A nanobody against a NADAR domain-containing protein

The nanobody covered a surface formed mainly by two loops of its target, a NADAR domain-containing protein from Alphaproteobacteria. These loops presented tryptophan and aliphatic side chains among arginines, with helices contributing further contacts. All structures and binding effects described here were computed rather than measured.

The target sequence was: MAVSTIITEADLPLAASFEGFHPFIKGVFSQWHPTPFAIDGLSFHTAEQWMMFAKARLFADDQQADLILATPDPATQKRLGQRVQNFDQATWDASKINIVYAGNRAKFEQNEGAYRQLKSTSGLMLVEANPRDWIWGAGLAIDDPCLSQPQEWRGVNLLGRILTKVRSDLS

The starting nanobody sequence was: EVQLVESGGGLVQPGGSLTLSCAASGFTISSNNLAWYRQAPGKKRELVAPINVGGSKYYMDSVKGRFTISRDNAKNSVYLQMNSLRAEDTAVYYCAAIDVQRGSISWGQGTLVTVSS

Predicted complex (target, then binder):
Amino acid sequence: MAVSTIITEADLPLAASFEGFHPFIKGVFSQWHPTPFAIDGLSFHTAEQWMMFAKARLFADDQQADLILATPDPATQKRLGQRVQNFDQATWDASKINIVYAGNRAKFEQNEGAYRQLKSTSGLMLVEANPRDWIWGAGLAIDDPCLSQPQEWRGVNLLGRILTKVRSDLS
Amino acid sequence: EVQLVESGGGLVQPGGSLTLSCAASGFTISSNNLAWYRQAPGKKRELVAPINVGGSKYYMDSVKGRFTISRDNAKNSVYLQMNSLRAEDTAVYYCAAIDVQRGSISWGQGTLVTVSS
């Protein structure tokens, strides 16, 4: 039996395995939604804060990591993460799915109300509705009826697929 | 082996034009959504102009009216016509092929566009 591995894109569910979909743009499924959780003895206000902190640690930018931990505001967390020194896109791309999975697993495991909302989507694939994000989201606006037709999606919906896997793994 | 190869970047003065090309090999683009992204120094990679399988396209606000994306499935290629270039368009431009059915994204190595007087 193999030792637990880092979560990669190949571990994520695909839309073809689902007959129904749950689009979102805000609320508990958003990376910016205030939902406190802890990882390795550190407290985070949002999944975005964890993601930016983990990015700073990945590139050994401890000063940016400290600044990110000091702010509860997700817009500021994002801007600080954009300033992480020695950033390498390929290194980030290889780690970002596992990082976002770990943050969301902790978030939903540690917050009963958010967990109930996640469980209420059982049987459906979550879909991030964002017309400008073809990587994390489906590349479609929240009111687009094609959100229920994955052959019409423009993006690969990494966040929705990660959340769907978190739901399954916490069941 | 799947590859996307960008070409056509270079140094150009403000107000000038460039045409970027991206040739795909190892797969056919006909069932892929395609996009141009760009990454300026110190900034995140950002979506510039996507075009889906059906040919529907859109543009980020700062390039509307100046840039045109097109695809030529017969030549297995995607293009970005850039007119009225500005200093803020300076970036490495990347071609992306998005296979929604397989849940995957393929990236090119990028082509540098420098807009400088």

Residues were numbered sequentially along each chain. Target W134 lay against binder N33, L47, P50 and I98, while CDR3 extended over target I135, W153, R154 and V156. Each mutant was compared with its parent, the best design up to that point.

The first mutant changed Y to V at position 58 in CDR2, where tyrosine rested against target R132. Carrying this mutation, the nanobody was predicted to bind more weakly than the parent, which was retained. Valine only grazed target R154, probably being too short to replace the ring's contact with R132 and having no charge to attract it.

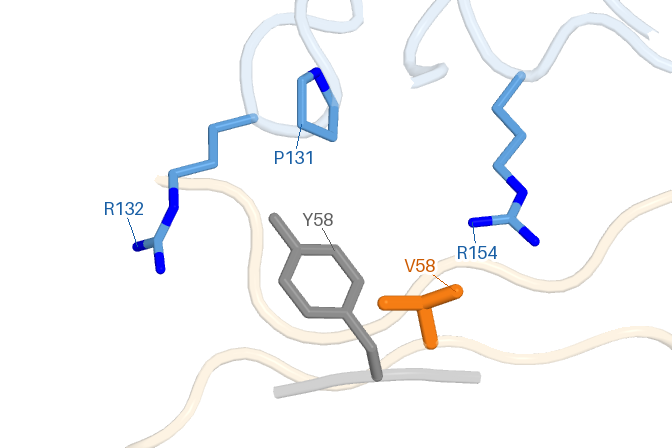
Y to V at position 58, with the old side chain in gray, the new in orange, and target P131, R132 and R154 in blue. The close-ups each come from a single predicted structure, whose polar contacts are dashed; a bond that most other predictions lack is treated as absent in the text.

Next came S to M at position 104, a CDR3 residue in slight contact with target E9 and V156. The computed verdict was a loss, and serine stayed. Methionine made the same marginal contacts, which left the decline unexplained.

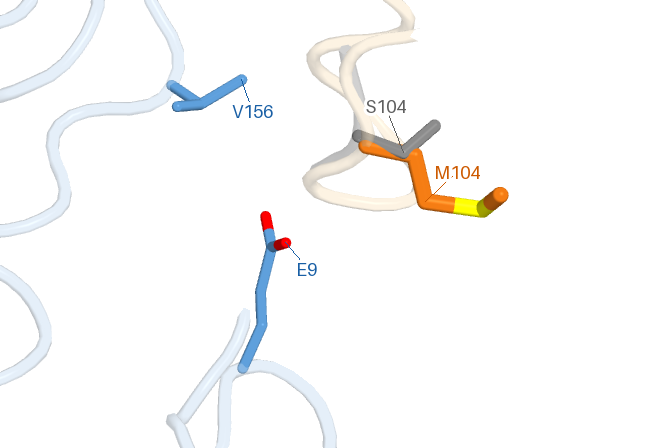
S to M at position 104, with target E9 and V156.

One mutant combined Y to D at position 58 with two CDR3 mutations, I to L at position 98 and I to V at position 105. The tyrosine had contacted target R132, the first isoleucine target W134, and the second target I135 and V156. When all three were introduced, the prediction was improved binding, and this mutant became the parent. Leucine reached target V156 as well as W134, valine kept both existing contacts, and aspartate merely brushed target R154. Broader hydrophobic packing may have helped, but no mutation could be credited individually.

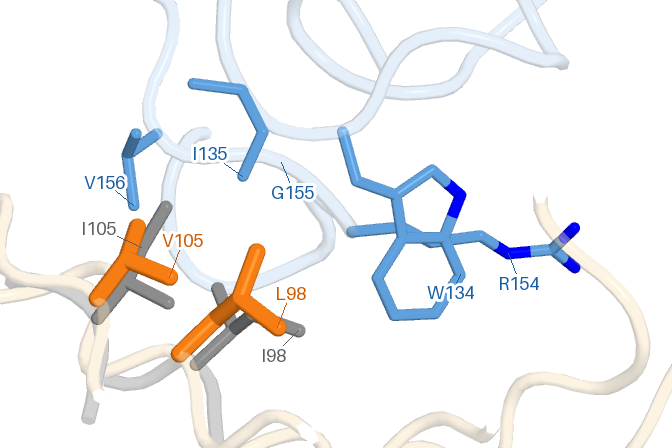
I to L at position 98 and I to V at position 105, with target W134, I135 and V156.

G to H at position 103 replaced a CDR3 glycine whose backbone hydrogen-bonded to target R161. Introduced into the parent, it was a large predicted setback and was discarded. The nanobody could no longer be placed reliably on the target. The loop may have needed glycine's small size or unusual backbone freedom to approach the arginine.

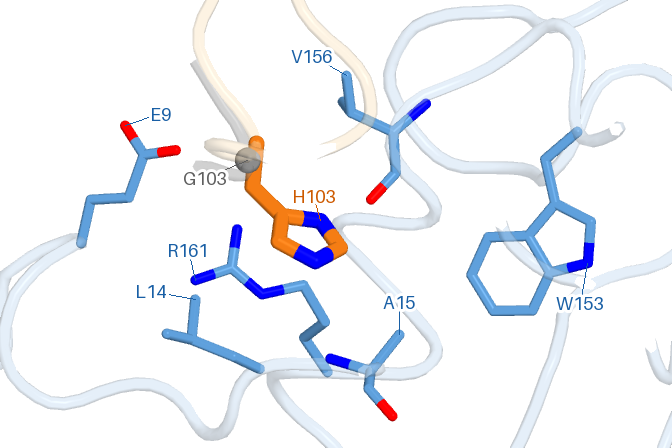
G to H at position 103, with target E9, W153 and R161.

V to F at position 105 enlarged a side chain lying against target I135 and V156. This mutant was classed as strongly lowering predicted affinity, so valine remained. Phenylalanine kept the contact with target I135 but lost V156, suggesting that the ring fitted this patch less well than a compact, branched group.

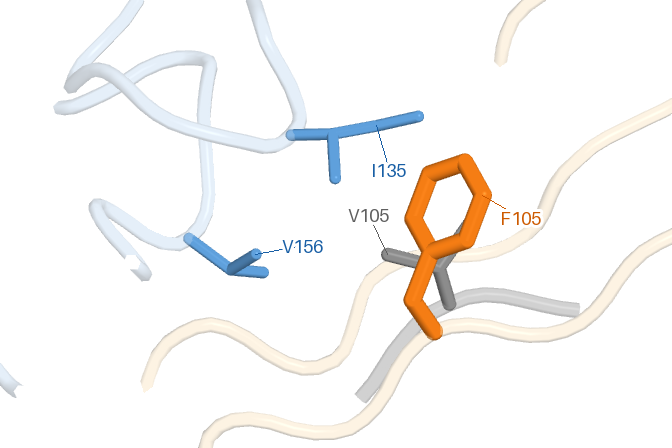
V to F at position 105, with target I135 and V156.

N to F at position 33 altered a CDR1 residue that leaned on target W134 and hydrogen-bonded to the backbone of target W153 and R154. The expected effect on affinity was highly detrimental, and the parent stood. No dependable binding arrangement emerged. Phenylalanine added bulk and removed the amide's capacity for hydrogen bonding, either of which could have mattered.

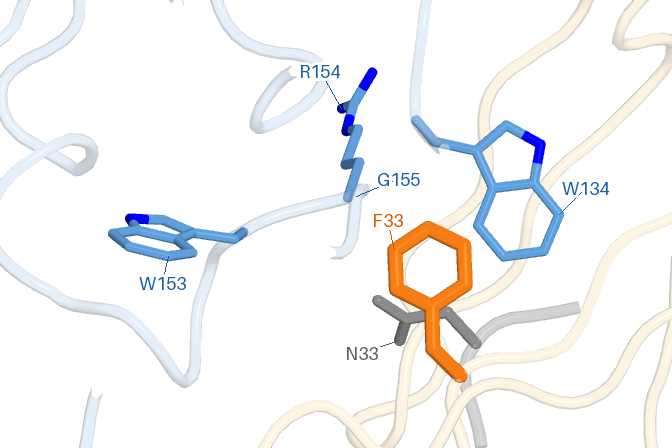
N to F at position 33, with target W134, W153 and R154.

P to I at position 50 changed a CDR2 residue nestled against target W134. With isoleucine, the nanobody was modelled as a much weaker binder, and the mutation was dropped. The new residue touched both W134 and R154 of the target, so lost contact was no explanation. Proline's compact ring or backbone constraint may have been important.

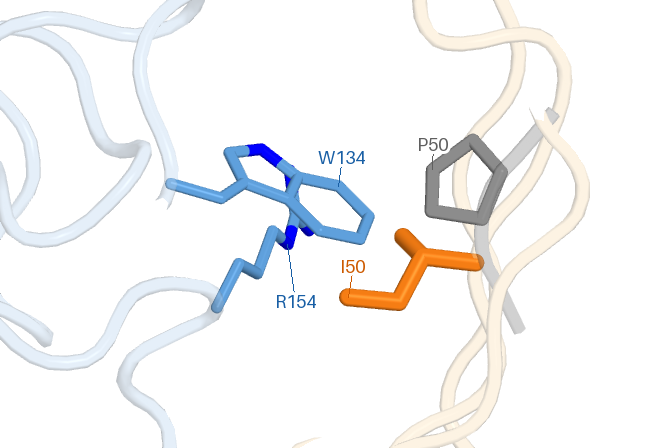
P to I at position 50, with target W134 and R154.

N to V at position 33 put a small hydrophobic residue where asparagine had met target W134 and the backbone of W153 and R154. The predicted verdict was a heavy loss, and asparagine was kept. The complex again lacked a reliable geometry. Since valine is close to asparagine in size, missing hydrogen bonds offered a better common explanation than bulk.

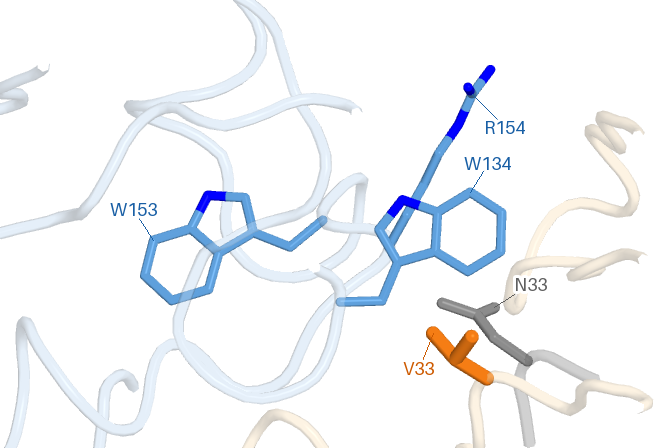
N to V at position 33, with target W134, W153 and R154.

P to L at position 50 also replaced the proline beside target W134. Once leucine was introduced, binding was predicted to be severely impaired, and the parent was unchanged. The nanobody's placement was uncertain, consistent with a site that suited proline better than longer aliphatic residues.

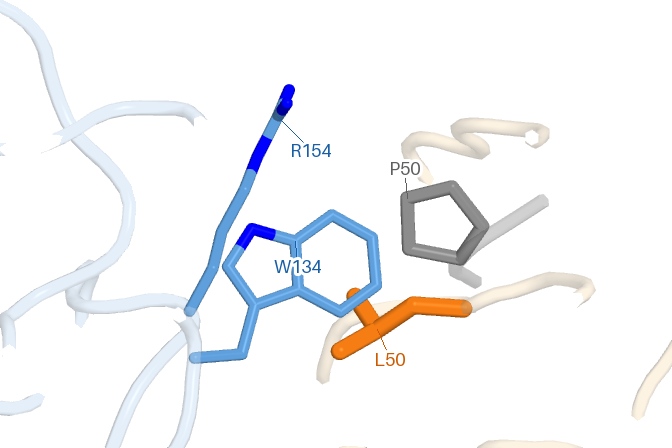
P to L at position 50, with target W134 and R154.

Another mutant joined P to F at position 50, K to R at position 57 in CDR2, and V to L at position 105. Proline had contacted target W134 and valine target I135 and V156, whereas lysine had no consistent partner. Together these mutations were a major setback for computed binding, and none was kept. The nanobody shifted: phenylalanine met target R154, leucine only skimmed target W134, I135 and V156, and arginine found no steady partner. Binder Y37 and R45 gained contact with target W134 while binder L98 lost it, and binder N33 exchanged its hydrogen bond to the backbone of target R154 for one to Q151. Disturbed central packing was a plausible cause, though not attributable to one mutation.

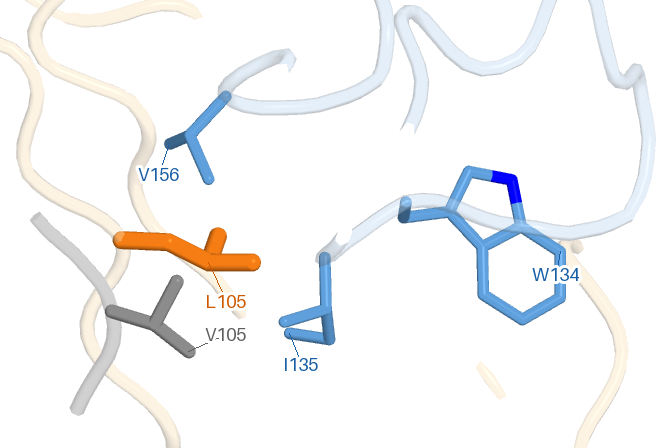
V to L at position 105, with target W134, I135 and V156.

L to Y at position 98 replaced the leucine spanning target W134 and V156. The mutant was rated as sharply reducing predicted affinity and was set aside. No trustworthy bound arrangement was found, perhaps because the larger, rigid ring could not fit where leucine and isoleucine had.

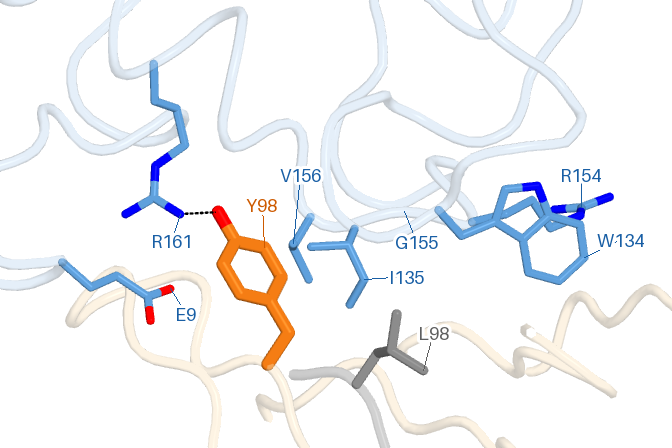
L to Y at position 98, with target W134, I135 and V156.

L to M at position 34 in CDR1 was combined with D to I at position 99 and S to G at position 104 in CDR3. Leucine had lightly touched target W134 and aspartate target V156, while the serine backbone in this parent hydrogen-bonded to target E9. The modelled effect on affinity was very unfavorable, and the parent was retained. The contacts could not be established. A change in CDR3 shape or flexibility was possible, but the mutations' effects were inseparable.

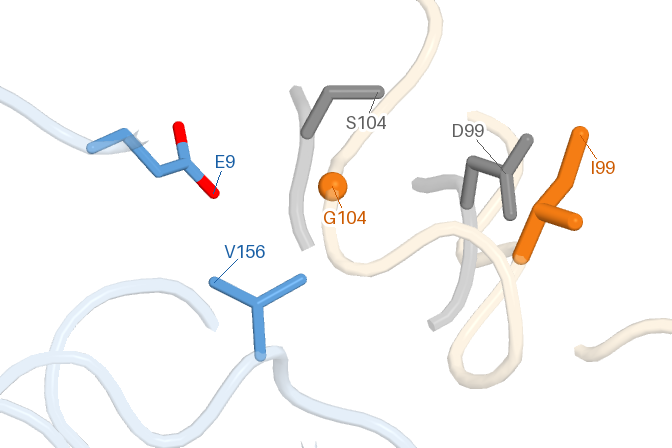
S to G at position 104 and D to I at position 99, with target E9 and V156.

A further mutant carried N to P at position 33, D to N at position 99 and R to S at position 102 in CDR3. The original asparagine had engaged target W134, W153 and R154; aspartate had grazed target V156, and arginine target E9, L14 and R161. This nanobody was expected to bind far more weakly than the parent and was not kept. Its position on the target was unresolved. Losing the amide at position 33 may have sufficed, although the other mutations could have contributed.

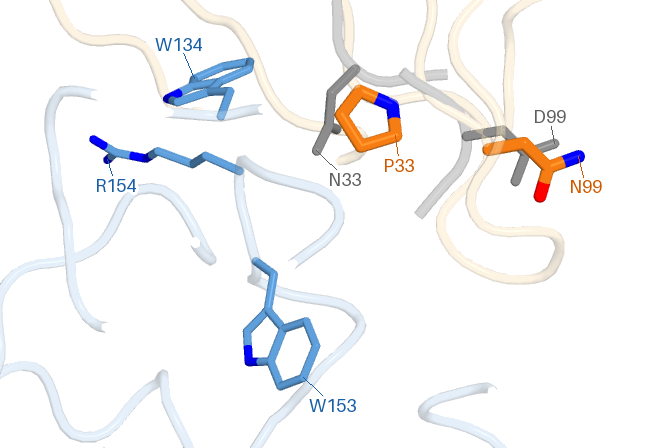
N to P at position 33 and D to N at position 99, with target W134, W153 and R154.

I to M at position 51 altered a CDR2 residue that scarcely touched target W134. The computed verdict was a large gain, and this mutant became the parent. Methionine itself remained marginal to the interface, but binder D58 gained a salt bridge and a backbone hydrogen bond with target R132. The benefit was probably indirect, with the flexible, unbranched side chain letting CDR2 settle differently.

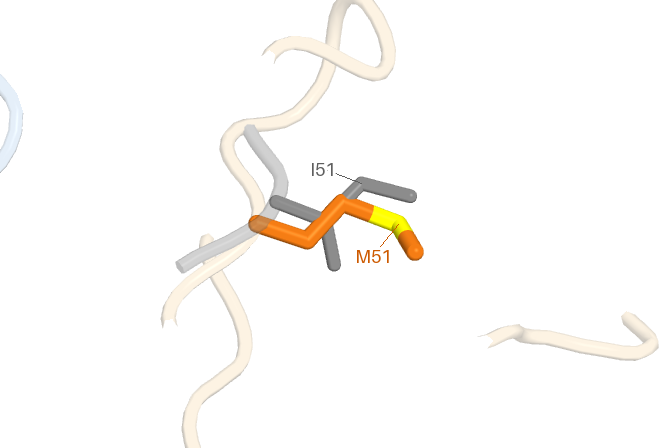
I to M at position 51, with no target residue near enough to be drawn.

D to S at position 58 and Y to L at position 59 in CDR2 were then combined with V to I at position 100 in CDR3. Aspartate had paired with target R132, tyrosine had brushed it, and valine had rested on target W153. With these introduced, the prediction was greatly impaired binding, and the parent stood. Isoleucine added contacts with target G155 and V156, but serine only grazed target R154 and the new leucine had no stable partner. Binder L47 also lost its packing and backbone hydrogen bond with target R132. Releasing that arginine probably outweighed the added CDR3 contact.

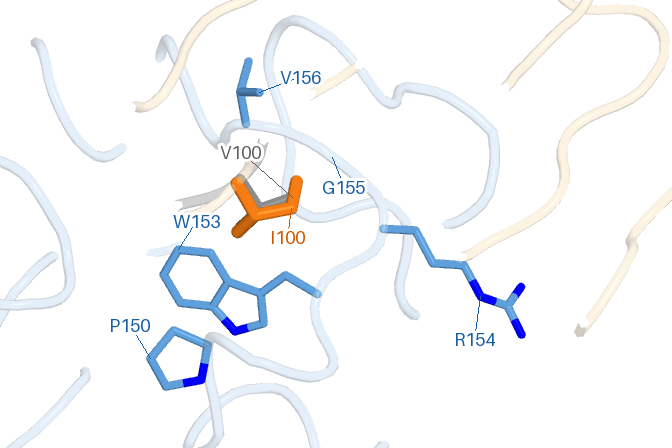
V to I at position 100, with target W153, G155 and V156.

The best design carried I to M at position 51, Y to D at position 58, I to L at position 98 and I to V at position 105. It was predicted to bind far better than the starting nanobody, through a confidently modelled interface.

Its sequence was: EVQLVESGGGLVQPGGSLTLSCAASGFTISSNNLAWYRQAPGKKRELVAPMNVGGSKDYMDSVKGRFTISRDNAKNSVYLQMNSLRAEDTAVYYCAALDVQRGSVSWGQGTLVTVSS

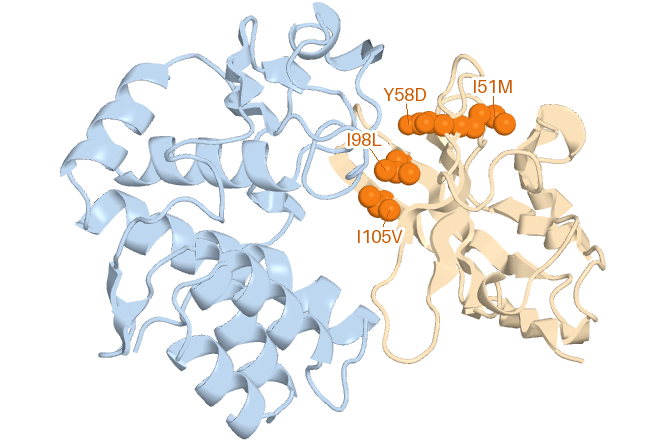
The final complex, with the target in pale blue, the binder in pale orange and the mutated side chains as orange spheres.

Overall, the predictions favored a close hydrophobic fit over target W134, I135 and V156, supplied by binder L47, P50, L98, V105 and W107, with binder V100 on target W153. Around this core they favored an asparagine at position 33 to hydrogen-bond to the target backbone, and small residues, binder G103 and S104, whose backbones met target R161 and E9. Target R132 was best engaged by aspartate at position 58 when methionine occupied position 51. The predictions argued against hydrophobic replacements at position 33, larger residues at positions 50, 103 and 104, aromatic rings at positions 98 and 105, and giving up the salt bridge to target R132.